Side-chain replacements in a nanobody against a HicB family antitoxin

The target was a HicB family antitoxin of a type II toxin-antitoxin system from an unclassified Limosilactobacillus.

Target sequence: MTKVKYAALLEHKDGEYQLTFPDVLDASARGETKDDALENAKLALAITLNDMITHYESLPQARSLADLQRRYGGKEIINVEVDLDAY

Starting nanobody, numbered sequentially: QVQLQESGGGLVQAGGSLRVSCAASGRTRRIFAIAWFRQAPGKEREFLAAMTVIGKTIYGDSVRGRFTISRDYAKNSVDLQLDGLRPEDTAVYYCAAATFFSLRFSERNFDYWGQGTQVTVSS

Predicted starting complex, target first:
């Protein structure tokens, strides 16, 4: 069981919700609702991180929620946790 | 920065077949799905088929059973096999990539597009 946690920025753009990961730049997701976007973001995160593992790359270091709130204040920030072994 | 290049279009007689290929380059780790669309003159772009990075395939209703999407690992491409071609299949065929993961496959969900390849089916 390999659980990892990264913060995501949630934005509402062009009639949809988008999640991006400041510390995992290739993992991005969208959905019609916040819940859909979050579920898609968990998959995007797992896919990207497992690809890094498969290519013998170190996983990015996750910054704390507090640090990201200082840097990206005014945006909604949520922690996203995934179990990499479930994918 | 993802680049997509289509190939394999051309002229074919009704009932014939073609295979169109989509090659991706650049930051391909960003790609969560590759799709094929087409656009005939005066019509909106039409979704044909998609393949996700995890290997799932989805087909548009009008082409199910006639067109087959597949990955060619030797060419590192996503191909669309066009069988049973009819004159109404004449269109520009576009490859597109989604870099935001989603389970929806409308035109707006695709961020990068190739220039298209012409398929012309004569009677």
């Amino acid at each position: 069981m390999t659980k990892v946690k990264y913060a995501a920025l949630l934005e509402h753009k062009d009639g949809e919700y988008q999640l991006t990961f400041p510390d995992v730049l290739d993992a991005s997701a969208r959905g019609e609702t916040k819940d859909d976007a979050l579920e898609n973001a968990k998959l995007a995160l797992a896919i990207t991180l497992n690809d890094m593992i498969t290519h013998y790359e170190s996983l990015p270091q996750a910054r704390s929620l507090a640090d990201l709130q200082r840097r990206y204040g005014g945006k909604e920030i949520i922690n996203v946790e995934v179990d990499l072994d479930a994918y | 920065q993802v680049q997509l290049q289509e190939s394999g279009g051309g002229l074919v007689q009704a009932g014939g077949s073609l295979r169109v290929s989509c090659a991706a380059s650049g930051r391909t780790r960003r790609i969560f799905a590759i799709a094929w669309f087409r656009q005939a003159p005066g019509k909106e772009r039409e979704f044909l088929a998609a393949m996700t990075v995890i290997g799932k395939t989805i087909y548009g209703d009008s082409v199910r059973g006639r067109f087959t999407i597949s990955r060619d690992y030797a060419k590192n491409s996503v191909d669309l096999q066009l069988d049973g071609l009819r004159p109404e299949d004449t269109a520009v065929y576009y490859c597109a990539a989604a870099t935001f993961f989603s389970l929806r496959f409308s035109e707006r969900n695709f961020d990068y597009w190739g220039q298209g390849t012409q398929v012309t089916v004569s009677s």

Every structure and binding outcome described here was computed, not measured.

Trial 1 made the replacement F32R in the binder's CDR1, where F32 lay against the target's helical residues A44 and I47. The replacement appeared to leave predicted affinity far lower. No reliable pose emerged. Arginine may have fitted poorly in the space left by the ring, although this did not show that charge was to blame.

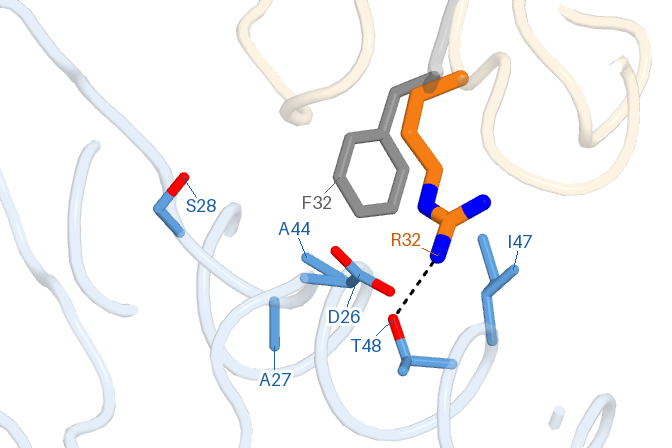
F32R near target A44 and I47, with the old side chain gray, the new one orange and target residues blue. Here and below, any dashes link polar atoms that lie close in one sampled model; the text goes by what most predictions agree on, which may be fewer bonds.

Trial 2 combined R29Y, F32Y and R108D. Besides the F32 contact, these involved salt bridges from binder R29 to target D51 and E57, and from binder R108 to target E16. This form was predicted to grip the target much less tightly. It could not be placed with confidence, plausibly because those acidic residues had lost their positive partners.

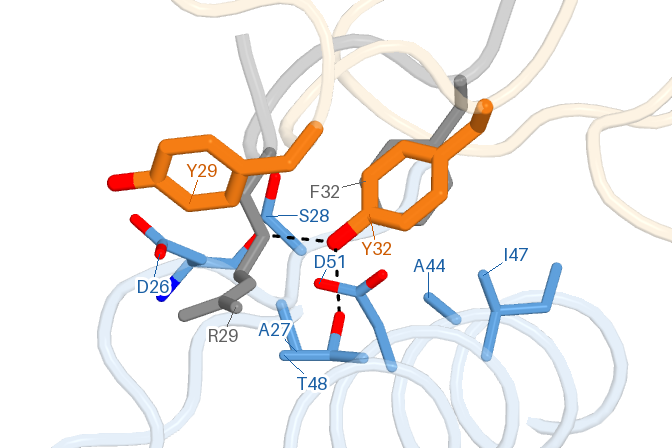
F32Y and R29Y near target D26, I47 and D51.

Trial 3 made S102G in CDR3, where the serine rested against target R30. So edited, the binder was expected to bind far less strongly. Its position on the target became uncertain. Glycine probably both removed a contact and loosened the loop.

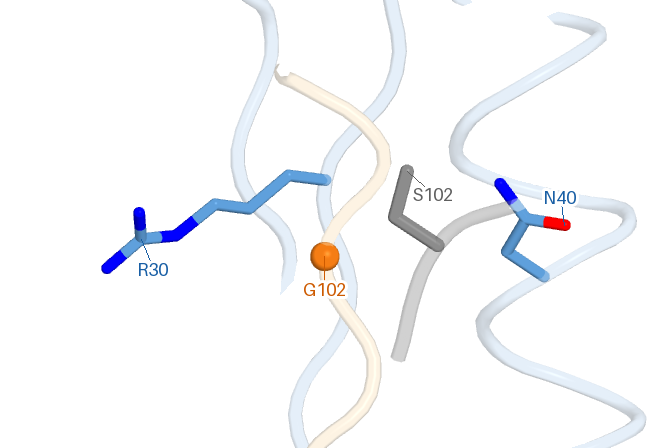
S102G near target R30 and N40.

Trial 4 tested F100L, replacing a ring that lay across target Q18, T20, S28, A29 and R30. The computed verdict was a probable loss in affinity. Leucine kept these contacts except T20, while binder R104 stopped packing against target E32 and binder R108 lost its backbone hydrogen bond to target R30. The branched side chain may have shifted the loop unfavorably.

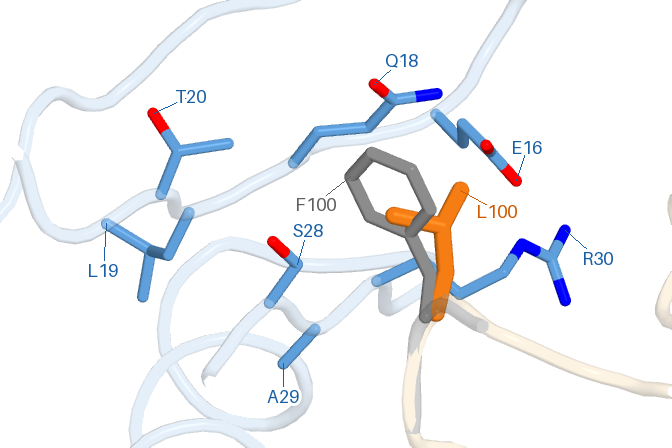
F100L near target Q18, T20, S28 and R30.

Trial 5 joined R30Q, F32L and S102D. In the parent, still the starting design, binder R30 touched target D26, F32 met the target helix, and S102 met the target's own R30. The set seemed to leave modelled affinity much lower. With no dependable structure, the loss could not be assigned to any one replacement.

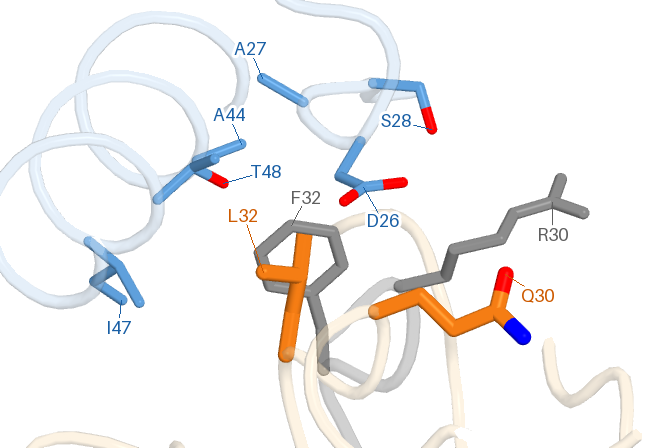
F32L and R30Q near target D26, A44 and I47.

Trial 6 paired L103Y with R104K. Binder L103 only grazed target N40, while R104 formed a salt bridge with target E32. This form held the target far less tightly in the prediction. No trustworthy pose was available to explain why, and lysine had preserved the positive charge.

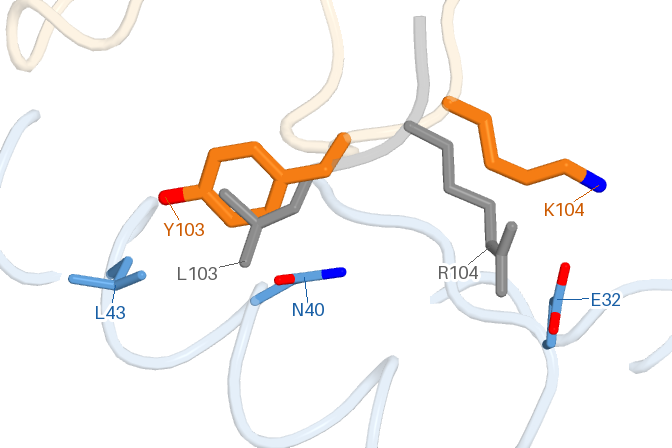
R104K and L103Y near target E32, N40 and L43.

Trial 7 introduced I54S, F100P and F101V. Binder I54 touched target I47, and F100 covered the target strand from S28 to R30. Binder F101 made backbone hydrogen bonds with that strand and contacted target A29, N40, L43 and I47. With these replacements, much weaker binding was expected. The model found no convincing complex. Proline may have distorted the backbone pairing, while serine and valine offered less nonpolar surface.

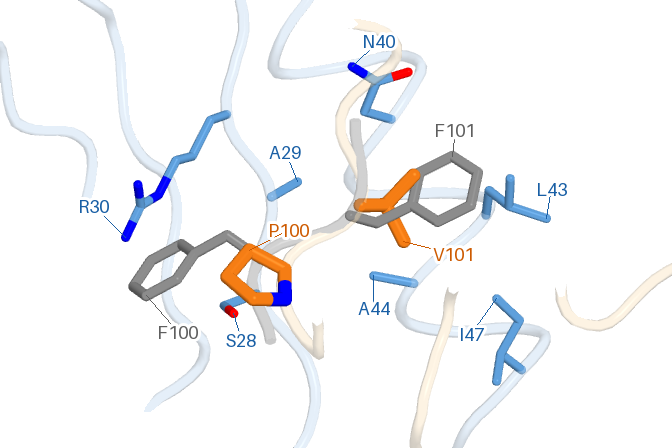
F101V and F100P near target S28, R30, L43 and I47.

Trial 8 combined R30S, L103Y and R104K, at positions facing target D26, N40 and E32, respectively. The prediction read as a probable gain in affinity, and this variant became the parent. Binder S30 still touched target D26, Y103 settled against target N40, and K104 kept the salt bridge. Binder F100 lost target Q18, and R108 its backbone bond to target R30. Only R30S distinguished this variant from that of trial 6, so it made the difference in this background. Serine perhaps relieved crowding among the CDR1 arginines, though the contacts did not establish this.

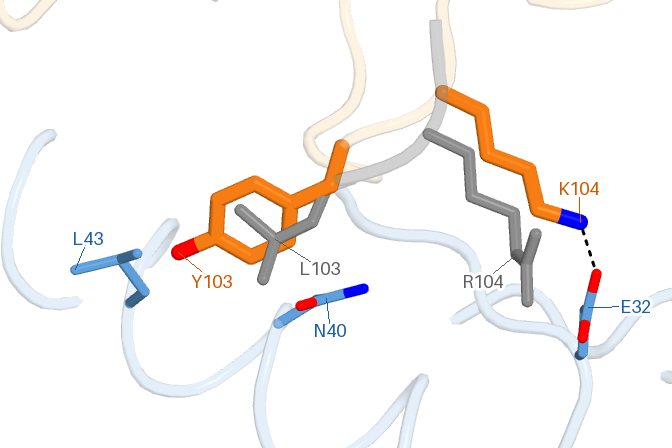
R104K and L103Y beside target E32, N40 and L43.

Trial 9 made R27Q, R29K and F101W. Binder R27 formed a salt bridge with target D26, R29 paired with target D51 and E57, and F101 lay against target N40 and L43. Together they appeared to leave predicted affinity far below the parent's. The pose was unresolved, but a lost charge and a bulkier ring were both plausible causes.

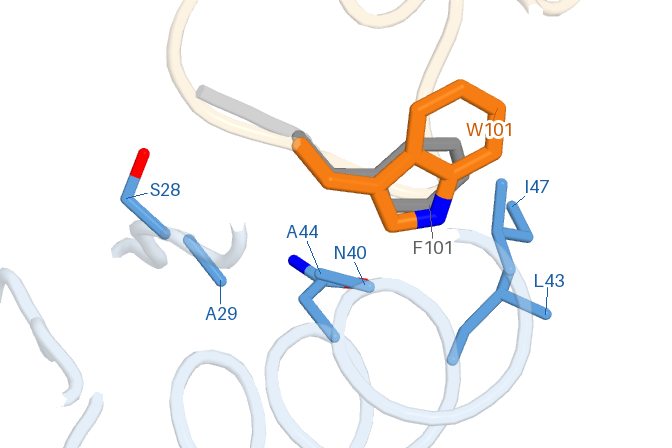
F101W near target N40, L43 and I47.

Trial 10 paired F32Y with T99L. Binder F32 still met target A44 and I47, while T99 only brushed target S28. This form was computed to grip much less tightly. Yet Y32 kept the helix contacts and added hydrogen bonds to the target backbone at D26 and S28, and L99 remained marginal. Binder R29 lost target M52, but the mixed changes did not explain so large a drop.

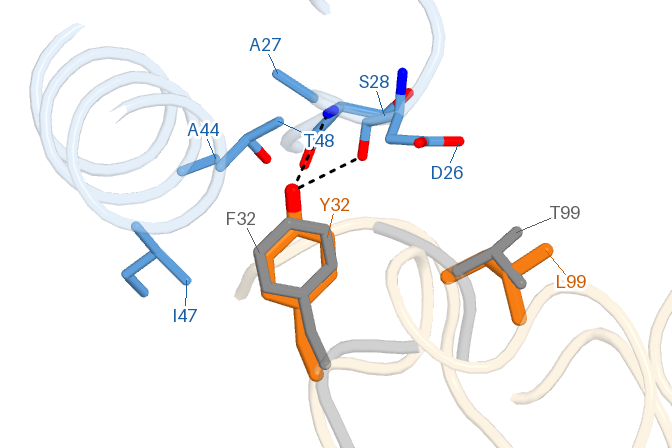
F32Y and T99L near target D26, S28, A44 and I47.

Trial 11 made F100A, removing the ring that lay over target S28, A29 and R30. Edited this way, the binder was predicted to bind more strongly, and it became the parent. Alanine still touched the same residues. Binder K104 gained a backbone hydrogen bond to target R30, and binder N109 gained hydrogen bonds to target E16 and R30, although binder V53 left target I47. A methyl group probably let CDR3 settle against the strands in a way that phenylalanine and leucine did not.

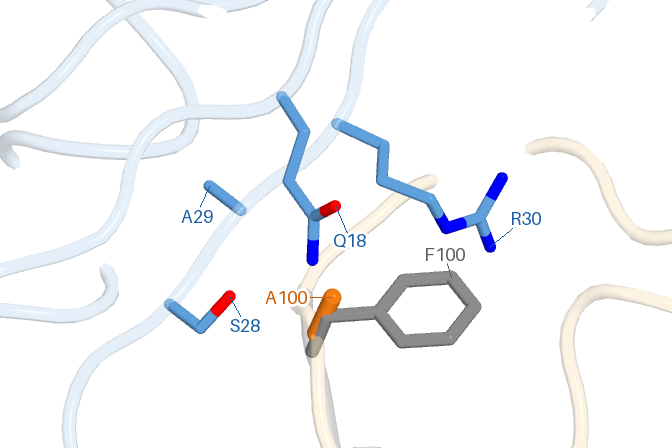
F100A near target Q18, S28, A29 and R30.

Trial 12 combined F32Q and T99D. Binder F32 now contacted target A27 as well as A44 and I47, and T99 skimmed target D26 and S28. The computed verdict was a probable large loss in affinity. No clear binding mode remained. Aspartate may have been repelled by target D26, and glutamine may have packed poorly.

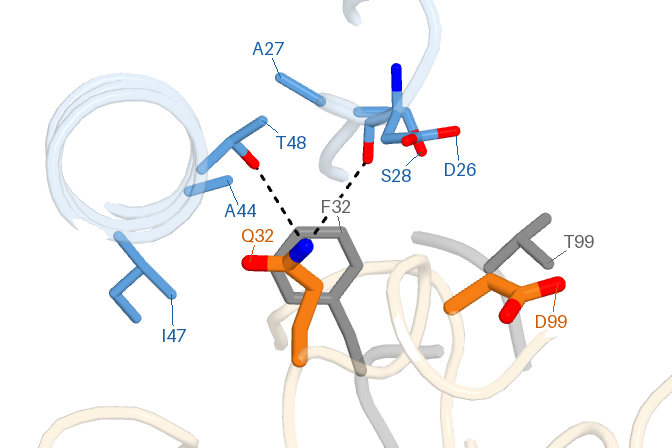
F32Q and T99D near target D26, S28 and A44.

Trial 13 placed F32V and T99I at the same sites, one against the target helix and the other just reaching target D26 and S28. The pair seemed to leave predicted affinity much lower. The complex was too uncertain to interpret, but keeping both side chains nonpolar was evidently not sufficient.

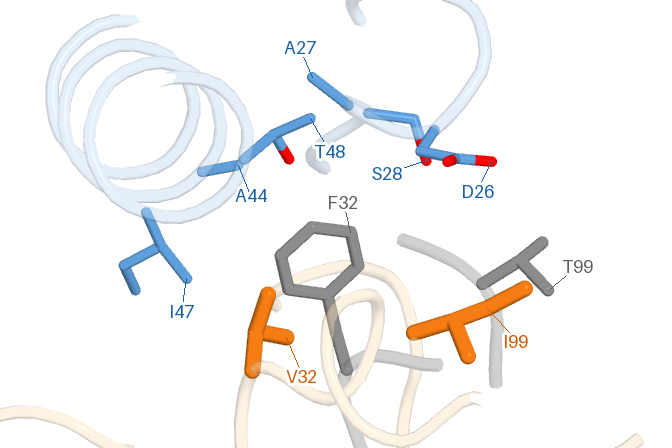
F32V and T99I near target S28, A44 and I47.

Trial 14 paired F101W with S102V. Binder F101 lay against target N40 and L43, and S102 against target R30. This form gripped far less tightly in the model. Tryptophan kept the backbone pairing and also reached target A29 and I47, but valine made no lasting contact, and binder K104 lost its backbone bond to target R30 and its packing against target E32. Disturbance along the loop may have outweighed the ring's wider reach.

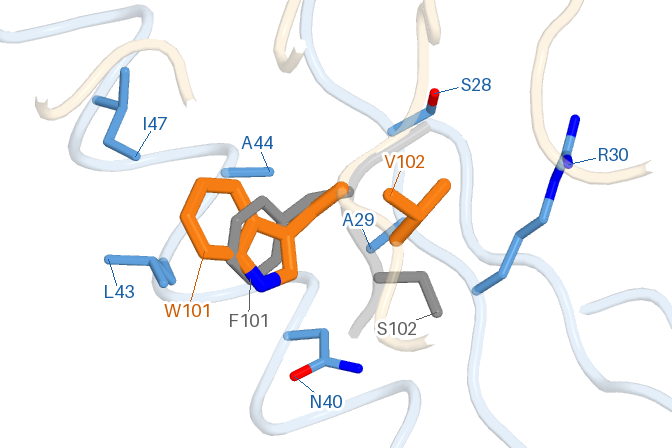
F101W and S102V near target R30, N40, L43 and I47.

Trial 15 introduced F32K and N109H. Binder F32 touched target A27, A44 and I47, while N109 formed hydrogen bonds with target E16 and R30. With both replacements the binder was expected to bind more strongly, and it became the parent. K32 stayed against target A44 and made hydrogen bonds to target T48 and the D26 backbone, while binder V53 and I54 took up contact with target I47. H109 kept the asparagine's bonds and added packing against target E16. Lysine's slender chain may have reached polar partners where arginine's broad tip fitted poorly, but the parents differed, and neither replacement was tested alone.

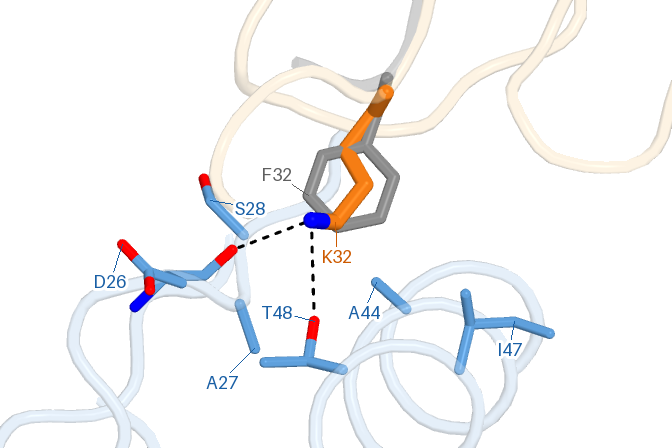
F32K near target D26, A44, I47 and T48.

Trial 16 made R27N, S102R and H109F. Binder R27 engaged target D26 and the L25 backbone, S102 formed a hydrogen bond with target R30, and H109 bonded to target E16 and R30. The prediction pointed to a probable large loss in affinity. It gave no reliable pose, perhaps because these polar links were broken and a new arginine faced target R30.

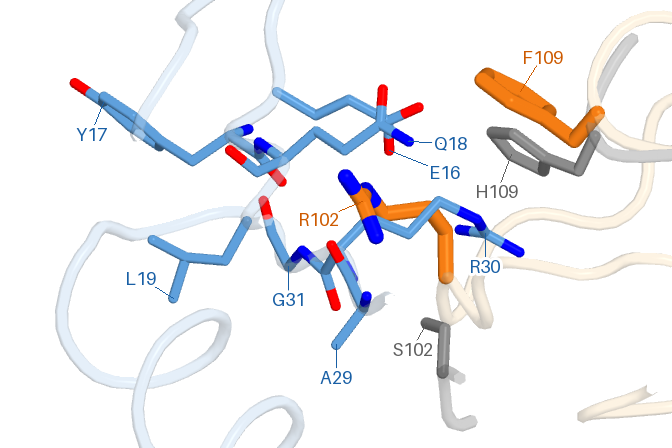
S102R and H109F, laid onto the parent's pose, near target E16, Q18 and R30.

Trial 17 combined A100H and K104H. Binder A100 sat on target S28 to R30, while K104 formed a salt bridge with target E32 and a backbone bond to target R30. The pair appeared to leave predicted affinity lower. H100 gained hydrogen bonds to target Q18 and S28, but H104 merely touched target E32, and binder S102 and H109 each lost part of their hold on target R30. The lost charge, renewed bulk at position 100, or both may have been responsible.

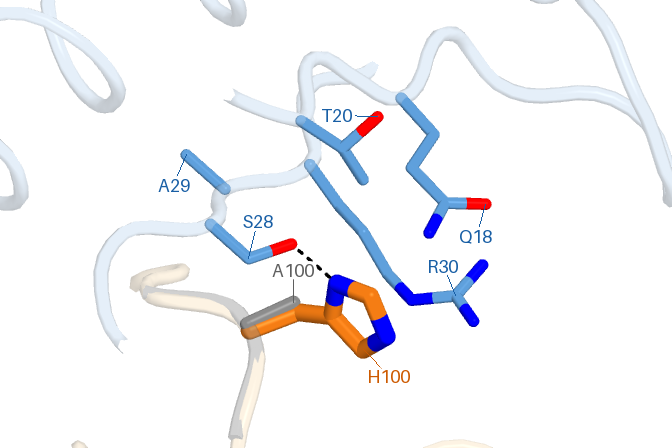
A100H near target Q18, S28 and R30.

The best design was that of trial 15, carrying R30S, F32K, F100A, L103Y, R104K and N109H. It had a confidently modelled interface and was predicted to bind far better than the starting nanobody.

Final sequence: QVQLQESGGGLVQAGGSLRVSCAASGRTRSIKAIAWFRQAPGKEREFLAAMTVIGKTIYGDSVRGRFTISRDYAKNSVDLQLDGLRPEDTAVYYCAAATAFSYKFSERHFDYWGQGTQVTVSS

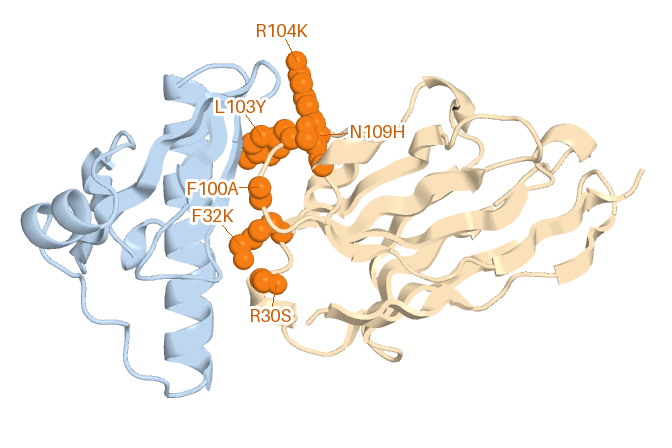
The whole final complex, with the target pale blue, the binder pale orange and side chains that differ from the start as orange spheres.

In CDR1, the predictions favored arginine at binder position 27 for target D26 and at 29 for target D51 and E57, with a small serine at 30. Lysine at 32, introduced together with histidine at 109, linked target D26 and T48, while the binder's nonpolar V53 and I54 covered target I47.

In CDR3, they favored a close fit to the target strand from S28 to R30: a small alanine at binder position 100, phenylalanine with its backbone paired at 101, and serine at 102. Binder Y103 was carried along, positive side chains at 104 and 108 met target E32 and E16, and a hydrogen-bonding residue at 109 joined target E16 and R30. The predictions disfavored arginine at 32, leucine at 100 and glycine at 102, as well as combinations that removed salt bridges or replaced binder T99 or F101. Extra contacts from a larger side chain did not by themselves mean better predicted binding.